The target was a sigma-70 family protein from Bacilli, one of the sigma factors that direct RNA polymerase to promoters. Its site was a largely helical surface with a hydrophobic centre and charged edges, and the binder was a 75-residue minibinder.

Target sequence: MEIVEIETEKLVRKAKKGNRKALELLLKENYQQMYKTALIYVKNEQDALDVVQETAYKVTMKLDTLKENQYFKTWLIKILIRCAYDVLDKKKPVEDLNQVSQTKFSSESENPNQQQIEHLTLFEAIEKLPLNYQNVVILFYFQDFSIKEIATIVMYPEGTVKYNLHEARKTLKKLLGGAE

Starting binder: MEEKFKKFKKKQDKKFNKIPPEKRRSEWLKMFRDFVKNLDDDEDEKNEENKLTFKWLLYQQIELDIEEKKEKKKQ

Here is the predicted structure of the unmutated complex.
Amino acid sequence: MEIVEIETEKLVRKAKKGNRKALELLLKENYQQMYKTALIYVKNEQDALDVVQETAYKVTMKLDTLKENQYFKTWLIKILIRCAYDVLDKKKPVEDLNQVSQTKFSSESENPNQQQIEHLTLFEAIEKLPLNYQNVVILFYFQDFSIKEIATIVMYPEGTVKYNLHEARKTLKKLLGGAE
Amino acid sequence: MEEKFKKFKKKQDKKFNKIPPEKRRSEWLKMFRDFVKNLDDDEDEKNEENKLTFKWLLYQQIELDIEEKKEKKKQ
């Protein structure tokens, strides 16, 4: 664990100095994680590839803005999530209900039909969570980030992250545990 | 943690791959529901086994989704 983090820091340092091979290795070592994470958000293989490509581009252009090399992975995932949201926003320029759409980030989820809850898959259950809960569940369980790392990524206090995780687990159990 | 997940995944995949492919989606759903039902509301962030299990369930759903899309394209 510490050995892997030290290796990443060394690669980041070399990439900041213009070493293209170090930059390529950083992106290659994180490619599968980036792709699978993007796929969770956009649920489309081509869109996930677009997210990964845009993320790699932004990493290349913005690497010098990373103040502490040890935070490369959280910084990378923050960029990835933003790119994924950009893709999702582009797919909804006009909605059926109105010709003008407000951002859905501030909207709460609509309640699903109770009879359909029993057939939910994991991604469908996660999708029914408010976006801030979705992010912390994915980051905590899939990316295996600590509460401190998640707080940095989502820009919330650690206490808020803990609360969101607790509420997300509670909500998932309610959605999938049935009428009890 | 990545090393522990690789060992965990290898063990879980070995068991899961014994399931006939046509039954894998339904068995995955059963495993997922059982996991969430038993998930402790007061879960400590240090509960490594629950983190490994949840991560594996997400990973497998992605793989199942990809494989099923491939089969639909062949048809």

The binder's second helix lay against target L122, L172 and L176, its third against target F123, Y141 and F142, and the connecting loop near target H166 and R169. All structures and binding effects here were computed, not measured. Below, substituted residues are the binder's, and the partners they touch are the target's.

## Mutant 1: position 51

The first substitution was K to R at position 51, where the helix 3 lysine packed against F140 and formed a salt bridge with D144. The mutant was predicted to grip the target about as tightly as the starting design, which remained the baseline. Arginine traded the salt bridge for hydrogen bonds to the backbones of F140, D144 and F145, apparently an even exchange.

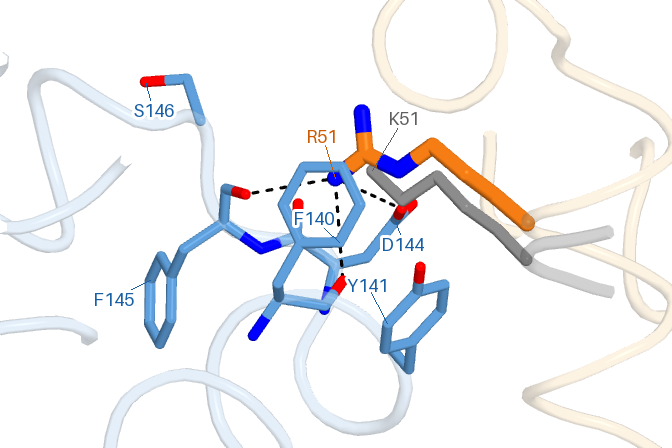
K to R at position 51, with the old side chain gray, the new one orange and target residues, including F140, D144 and F145, blue. Only one of the repeated predictions is pictured each time, with dashes for its possible hydrogen bonds; only those that persist from model to model count as bonds in the text.

## Mutant 2: position 66

I to Y at position 66 replaced a helix 3 residue resting on target L39. This strengthened predicted binding, and the mutant became the baseline. The tyrosine had no lasting target contact. Elsewhere, binder F32 reached A125 and binder D41 settled against H166, while binder E45 left F140. These shifts did not clearly explain the gain.

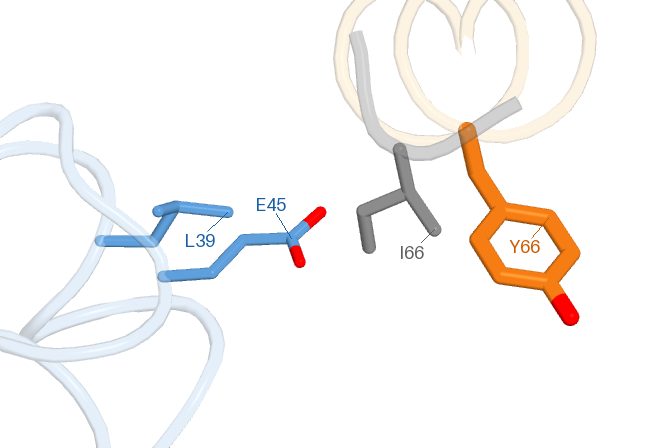
I to Y at position 66, beside target L39 and E45.

## Mutant 3: position 69

K to F at position 69 changed a helix 3 lysine that paired with target E45. Against the baseline, the mutant ranked lower for predicted binding. It could not be placed reliably on the target, but losing a positive charge opposite a carboxylate was a plausible cause.

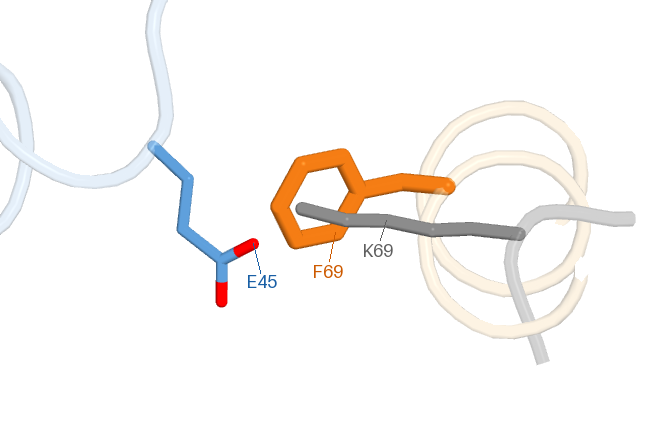
K to F at position 69, beside target E45.

## Mutant 4: position 50

N to Y at position 50 enlarged a helix 3 residue that only grazed Y141. Computed affinity came out lower. No dependable model of the complex emerged, and so marginal an original contact offered little explanation.

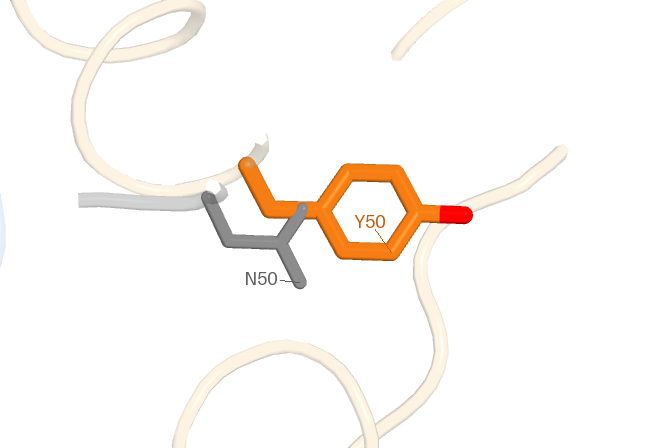
N to Y at position 50, with no target residue near enough to be drawn.

## Mutant 5: positions 33 and 50

R to K at position 33 came with N to T at position 50. The helix 2 arginine lay against E118 and L176 and hydrogen-bonded to their backbones, while the asparagine brushed Y141. The prediction was a poorer binder than the baseline, with an uncertain placement. Lysine may have failed to bridge two backbone sites as a guanidinium group can, but either substitution could have been responsible.

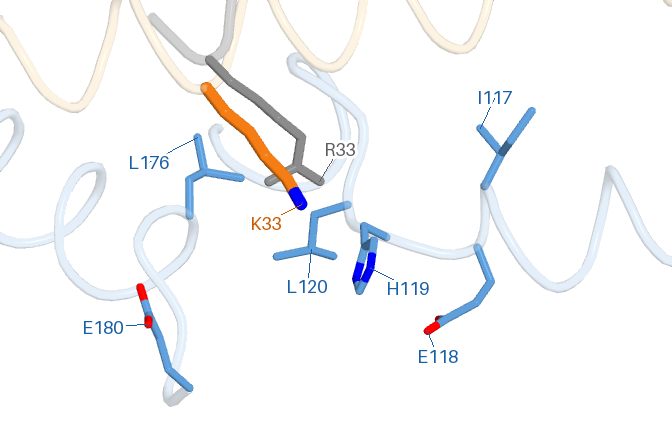
R to K at position 33, near target E118, L176 and E180.

## Mutant 6: position 1

M to R at position 1 altered the N-terminal residue, which leaned on D144. The modelled grip was about as tight as before, and the baseline stood. Arginine bonded to the D144 backbone and formed a salt bridge with E149, while binder F32 lost A125. Polar contacts may have been worth little at a potentially mobile chain end.

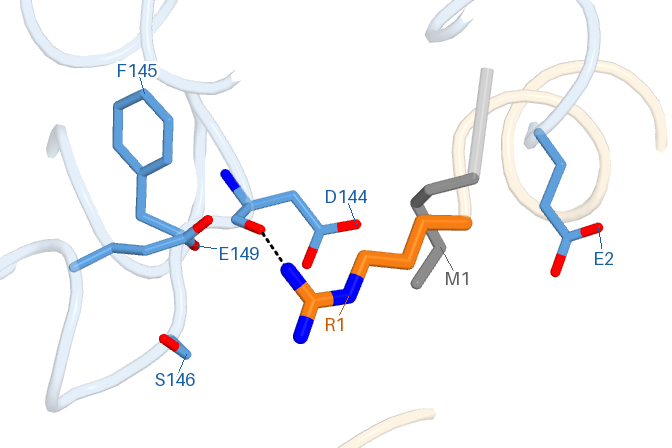
M to R at position 1, near target D144 and E149.

## Mutant 7: position 62

I to Y at position 62 replaced a helix 3 side chain nestled among target K36, L39 and F123. The substitution weakened predicted binding and left no trustworthy bound structure. A long, polar-tipped ring probably fitted this space less well than the compact isoleucine.

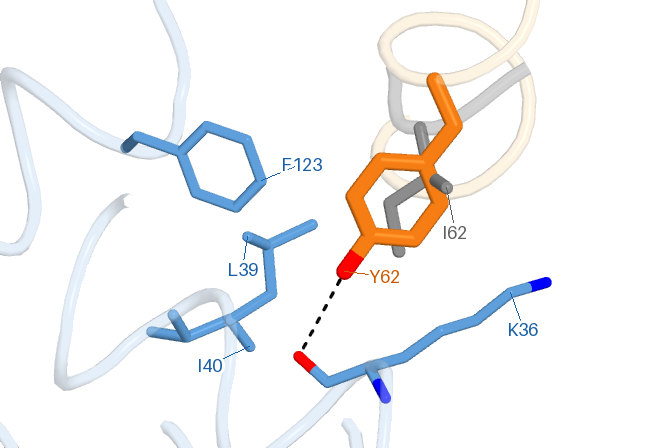
I to Y at position 62, among target K36, L39, I40 and F123.

## Mutant 8: position 54

Next came F to I at position 54, whose ring projected from helix 3 onto L122, V137 and Y141. This mutant ranked far below the baseline in predicted binding, and its position on the target was unresolved. Hydrophobicity alone seemed insufficient: the shorter, branched isoleucine presumably lacked the ring's reach and flat face.

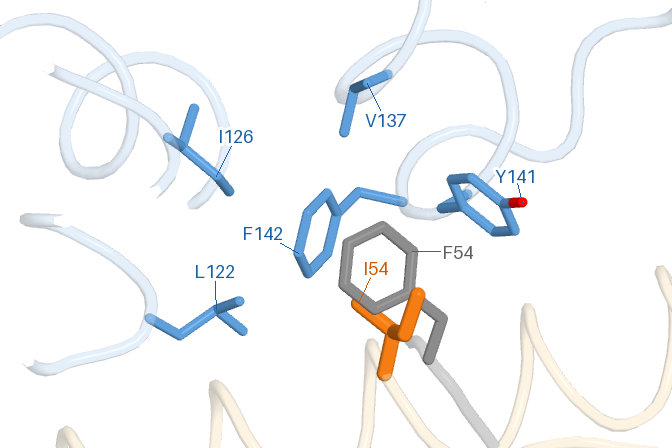
F to I at position 54, facing target L122, V137 and Y141.

## Mutant 9: positions 44 and 61

D to I at position 44 was paired with Q to A at position 61. The loop aspartate hydrogen-bonded to Y141 and formed a salt bridge with R169, and the helix 3 glutamine bonded to T121 and the backbones of L122 and F123. Together the substitutions left predicted affinity lower, with no reliable complex to inspect. Neither new side chain could supply those polar bonds, though their separate costs were unknown.

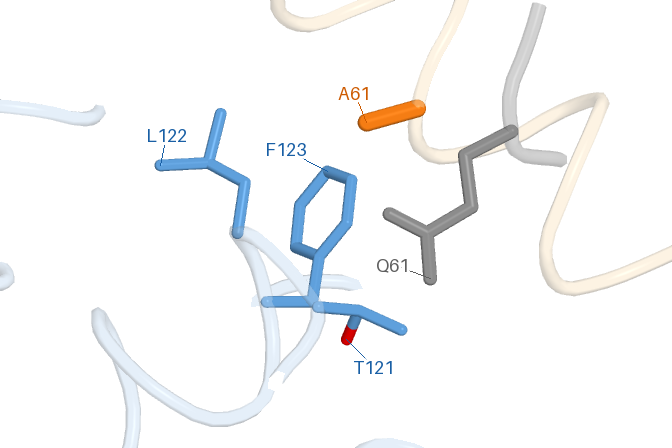
Q to A at position 61, beside target T121, L122 and F123.

## Mutant 10: positions 36 and 41

V to I at position 36 accompanied D to P at position 41. The helix 2 valine touched L172, K173 and L176, while the loop aspartate bonded to H166 and paired with R169. The result was predicted to be a far better binder and became the baseline.

Isoleucine kept the valine's partners. Proline sat against H166, K170 and K173, with its backbone hydrogen-bonded to H166 and R169. Nearby, binder K37 gained a backbone bond to K173, and binder D42 a bond to H166. Fuller packing and a stiffer loop could both have helped, but neither substitution was tested alone.

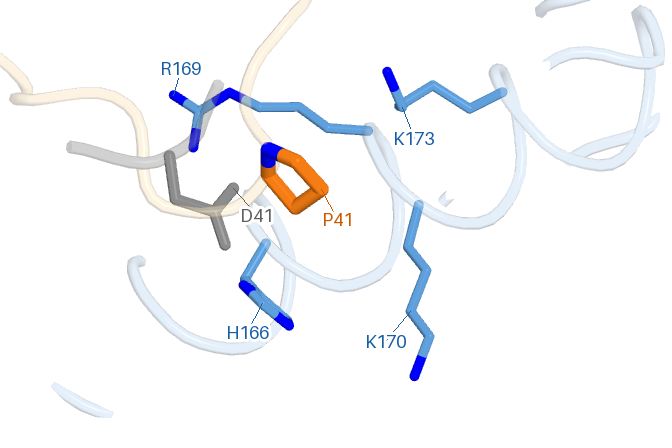
D to P at position 41, with the old binder laid onto the new pose, near target H166, R169, K170 and K173.

## Mutant 11: position 51

K to R at position 51 recurred on this baseline, where the lysine touched F140 and Y141 and paired with D144. The expected grip was about the same, so lysine stayed. Arginine again exchanged the salt bridge for backbone bonds, here to F140 and F145. A new salt bridge from binder E2 to K73 brought no evident net benefit.

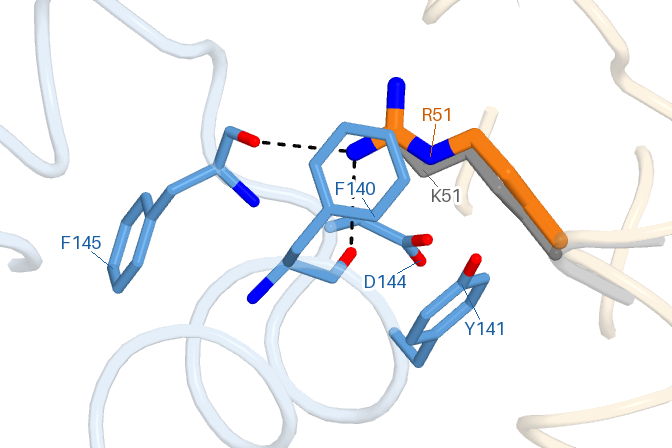
K to R at position 51, beside target F140, Y141, D144 and F145.

## Mutant 12: position 32

F to M at position 32 replaced a helix 2 ring lying on T121, L122 and L176. This strengthened computed binding and was carried forward. Methionine kept the same partners, binder F54 now reached L172, and binder R33 stopped packing against E118. The flexible side chain may have let the hydrophobic surfaces settle together more closely.

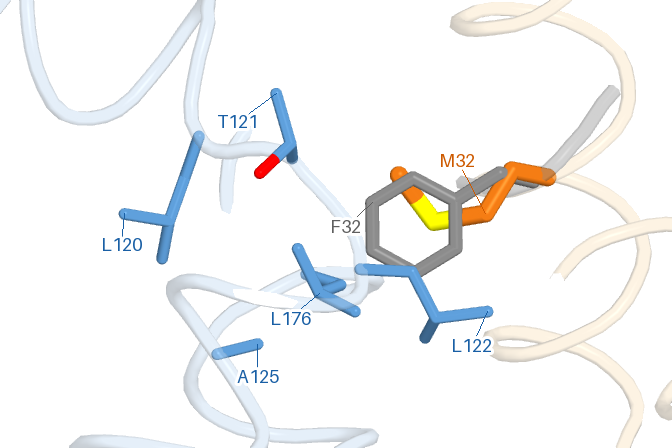
F to M at position 32, against target T121, L122 and L176.

## Mutant 13: position 28

W to T at position 28 changed a helix 2 residue covering T121 and L122. Compared with the baseline, it ranked lower for modelled binding. Threonine made no persistent contact, and although binder L29 and R33 gained some packing, binder Q61 lost its hydrogen bonds to T121, L122 and F123. The indole therefore seemed to support that neighbouring network as well as bury surface.

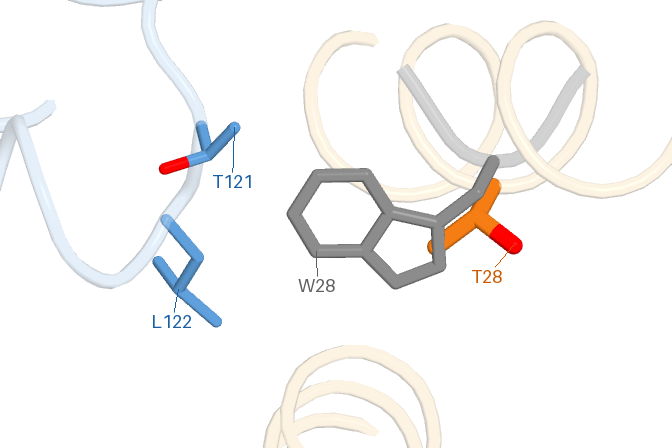
W to T at position 28, near target T121 and L122.

## Mutant 14: positions 43 and 51

E to W at position 43 came with K to Y at position 51. The loop glutamate only skimmed Y141 and R169, while the lysine touched F140 and Y141 and paired with D144. Predicted affinity ended up far lower.

Both new rings met F140 and Y141, but the salt bridge became a hydrogen bond, and binder I36, K55 and Y59 lost their packing against target L172, F142 and K36, respectively. The added bulk may have unseated the wider interface, though neither substitution could be singled out.

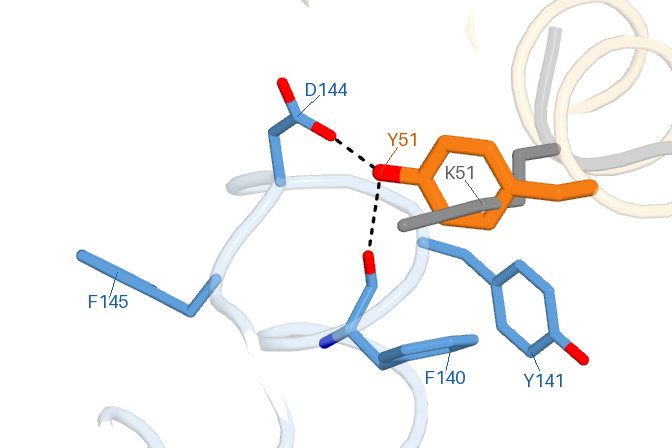
K to Y at position 51, beside target F140, Y141 and D144.

## Mutant 15: positions 1 and 37

M to N at position 1 was combined with K to H at position 37. The methionine touched D144, and the helix 2 lysine paired with E180 and bonded through its backbone to K173. The mutant was predicted to be on par with the baseline and was not kept. Asparagine hardly met the target, while histidine retained the K173 bond and swapped E180 for G177. These peripheral changes may have been minor or offsetting.

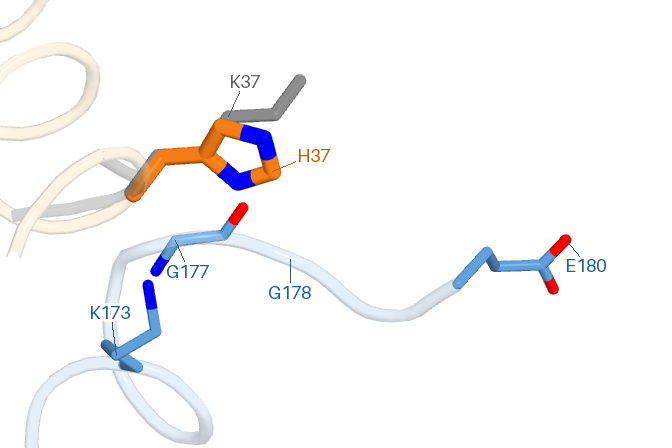
K to H at position 37, near target K173, G177 and E180.

## Mutant 16: position 61

Q to L at position 61 replaced the amide bonded to T121 and the backbones of L122 and F123. The binder was predicted to grip far more loosely than the baseline. Leucine touched the same residues without hydrogen-bonding, and binder M32 lost L122. Covering polar backbone groups without satisfying them was probably costly, consistent with the earlier double mutant carrying alanine here.

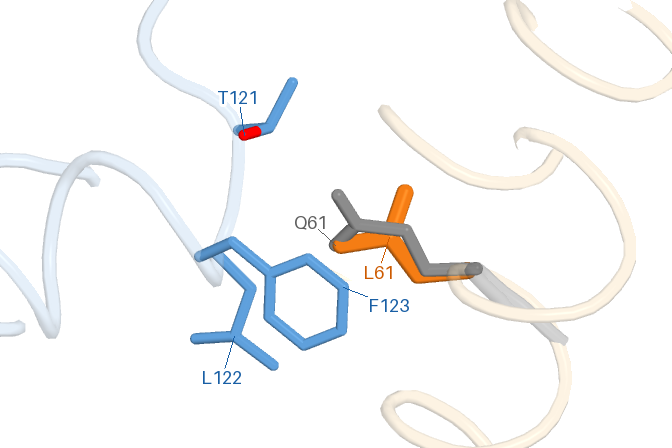
Q to L at position 61, against target T121, L122 and F123.

## What the predictions favored

The best design was mutant 12, which far outranked the start in predicted binding. It carried F to M at position 32, V to I at position 36, D to P at position 41 and I to Y at position 66.

Final binder: MEEKFKKFKKKQDKKFNKIPPEKRRSEWLKMMRDFIKNLDPDEDEKNEENKLTFKWLLYQQIELDYEEKKEKKKQ

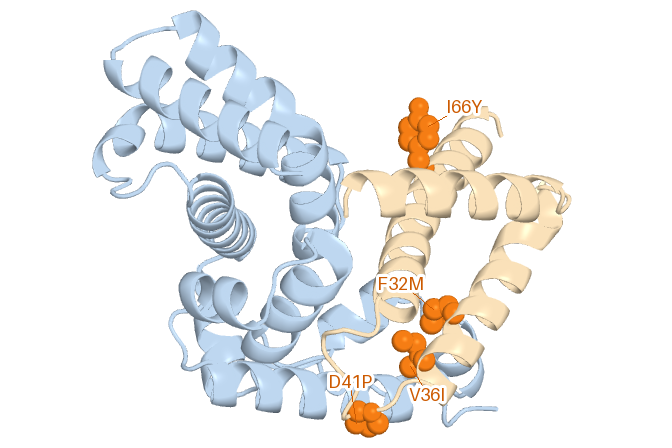
The final complex, with the target pale blue, the binder pale orange and side chains that differ from the start as orange spheres.

The predictions favored a closely fitted hydrophobic face over target L122, F123, L172 and L176. On the binder, that meant large aromatics at 28 and 54, flexible methionine at 32 and a compact aliphatic residue at 62. Within that face, glutamine at 61 supplied hydrogen bonds to the target backbone. Isoleucine at 36 and proline at 41 were favored as a pair, and tyrosine at 66 for unclear reasons.

At the edges, the models preferred lysine to phenylalanine at binder position 69 and accepted lysine or arginine at 51, while the changes at 1 and 37 gained nothing. They argued against shrinking the aromatic anchors, making position 61 nonpolar, putting tyrosine at 50 or 62, and introducing large rings at 43 and 51 together.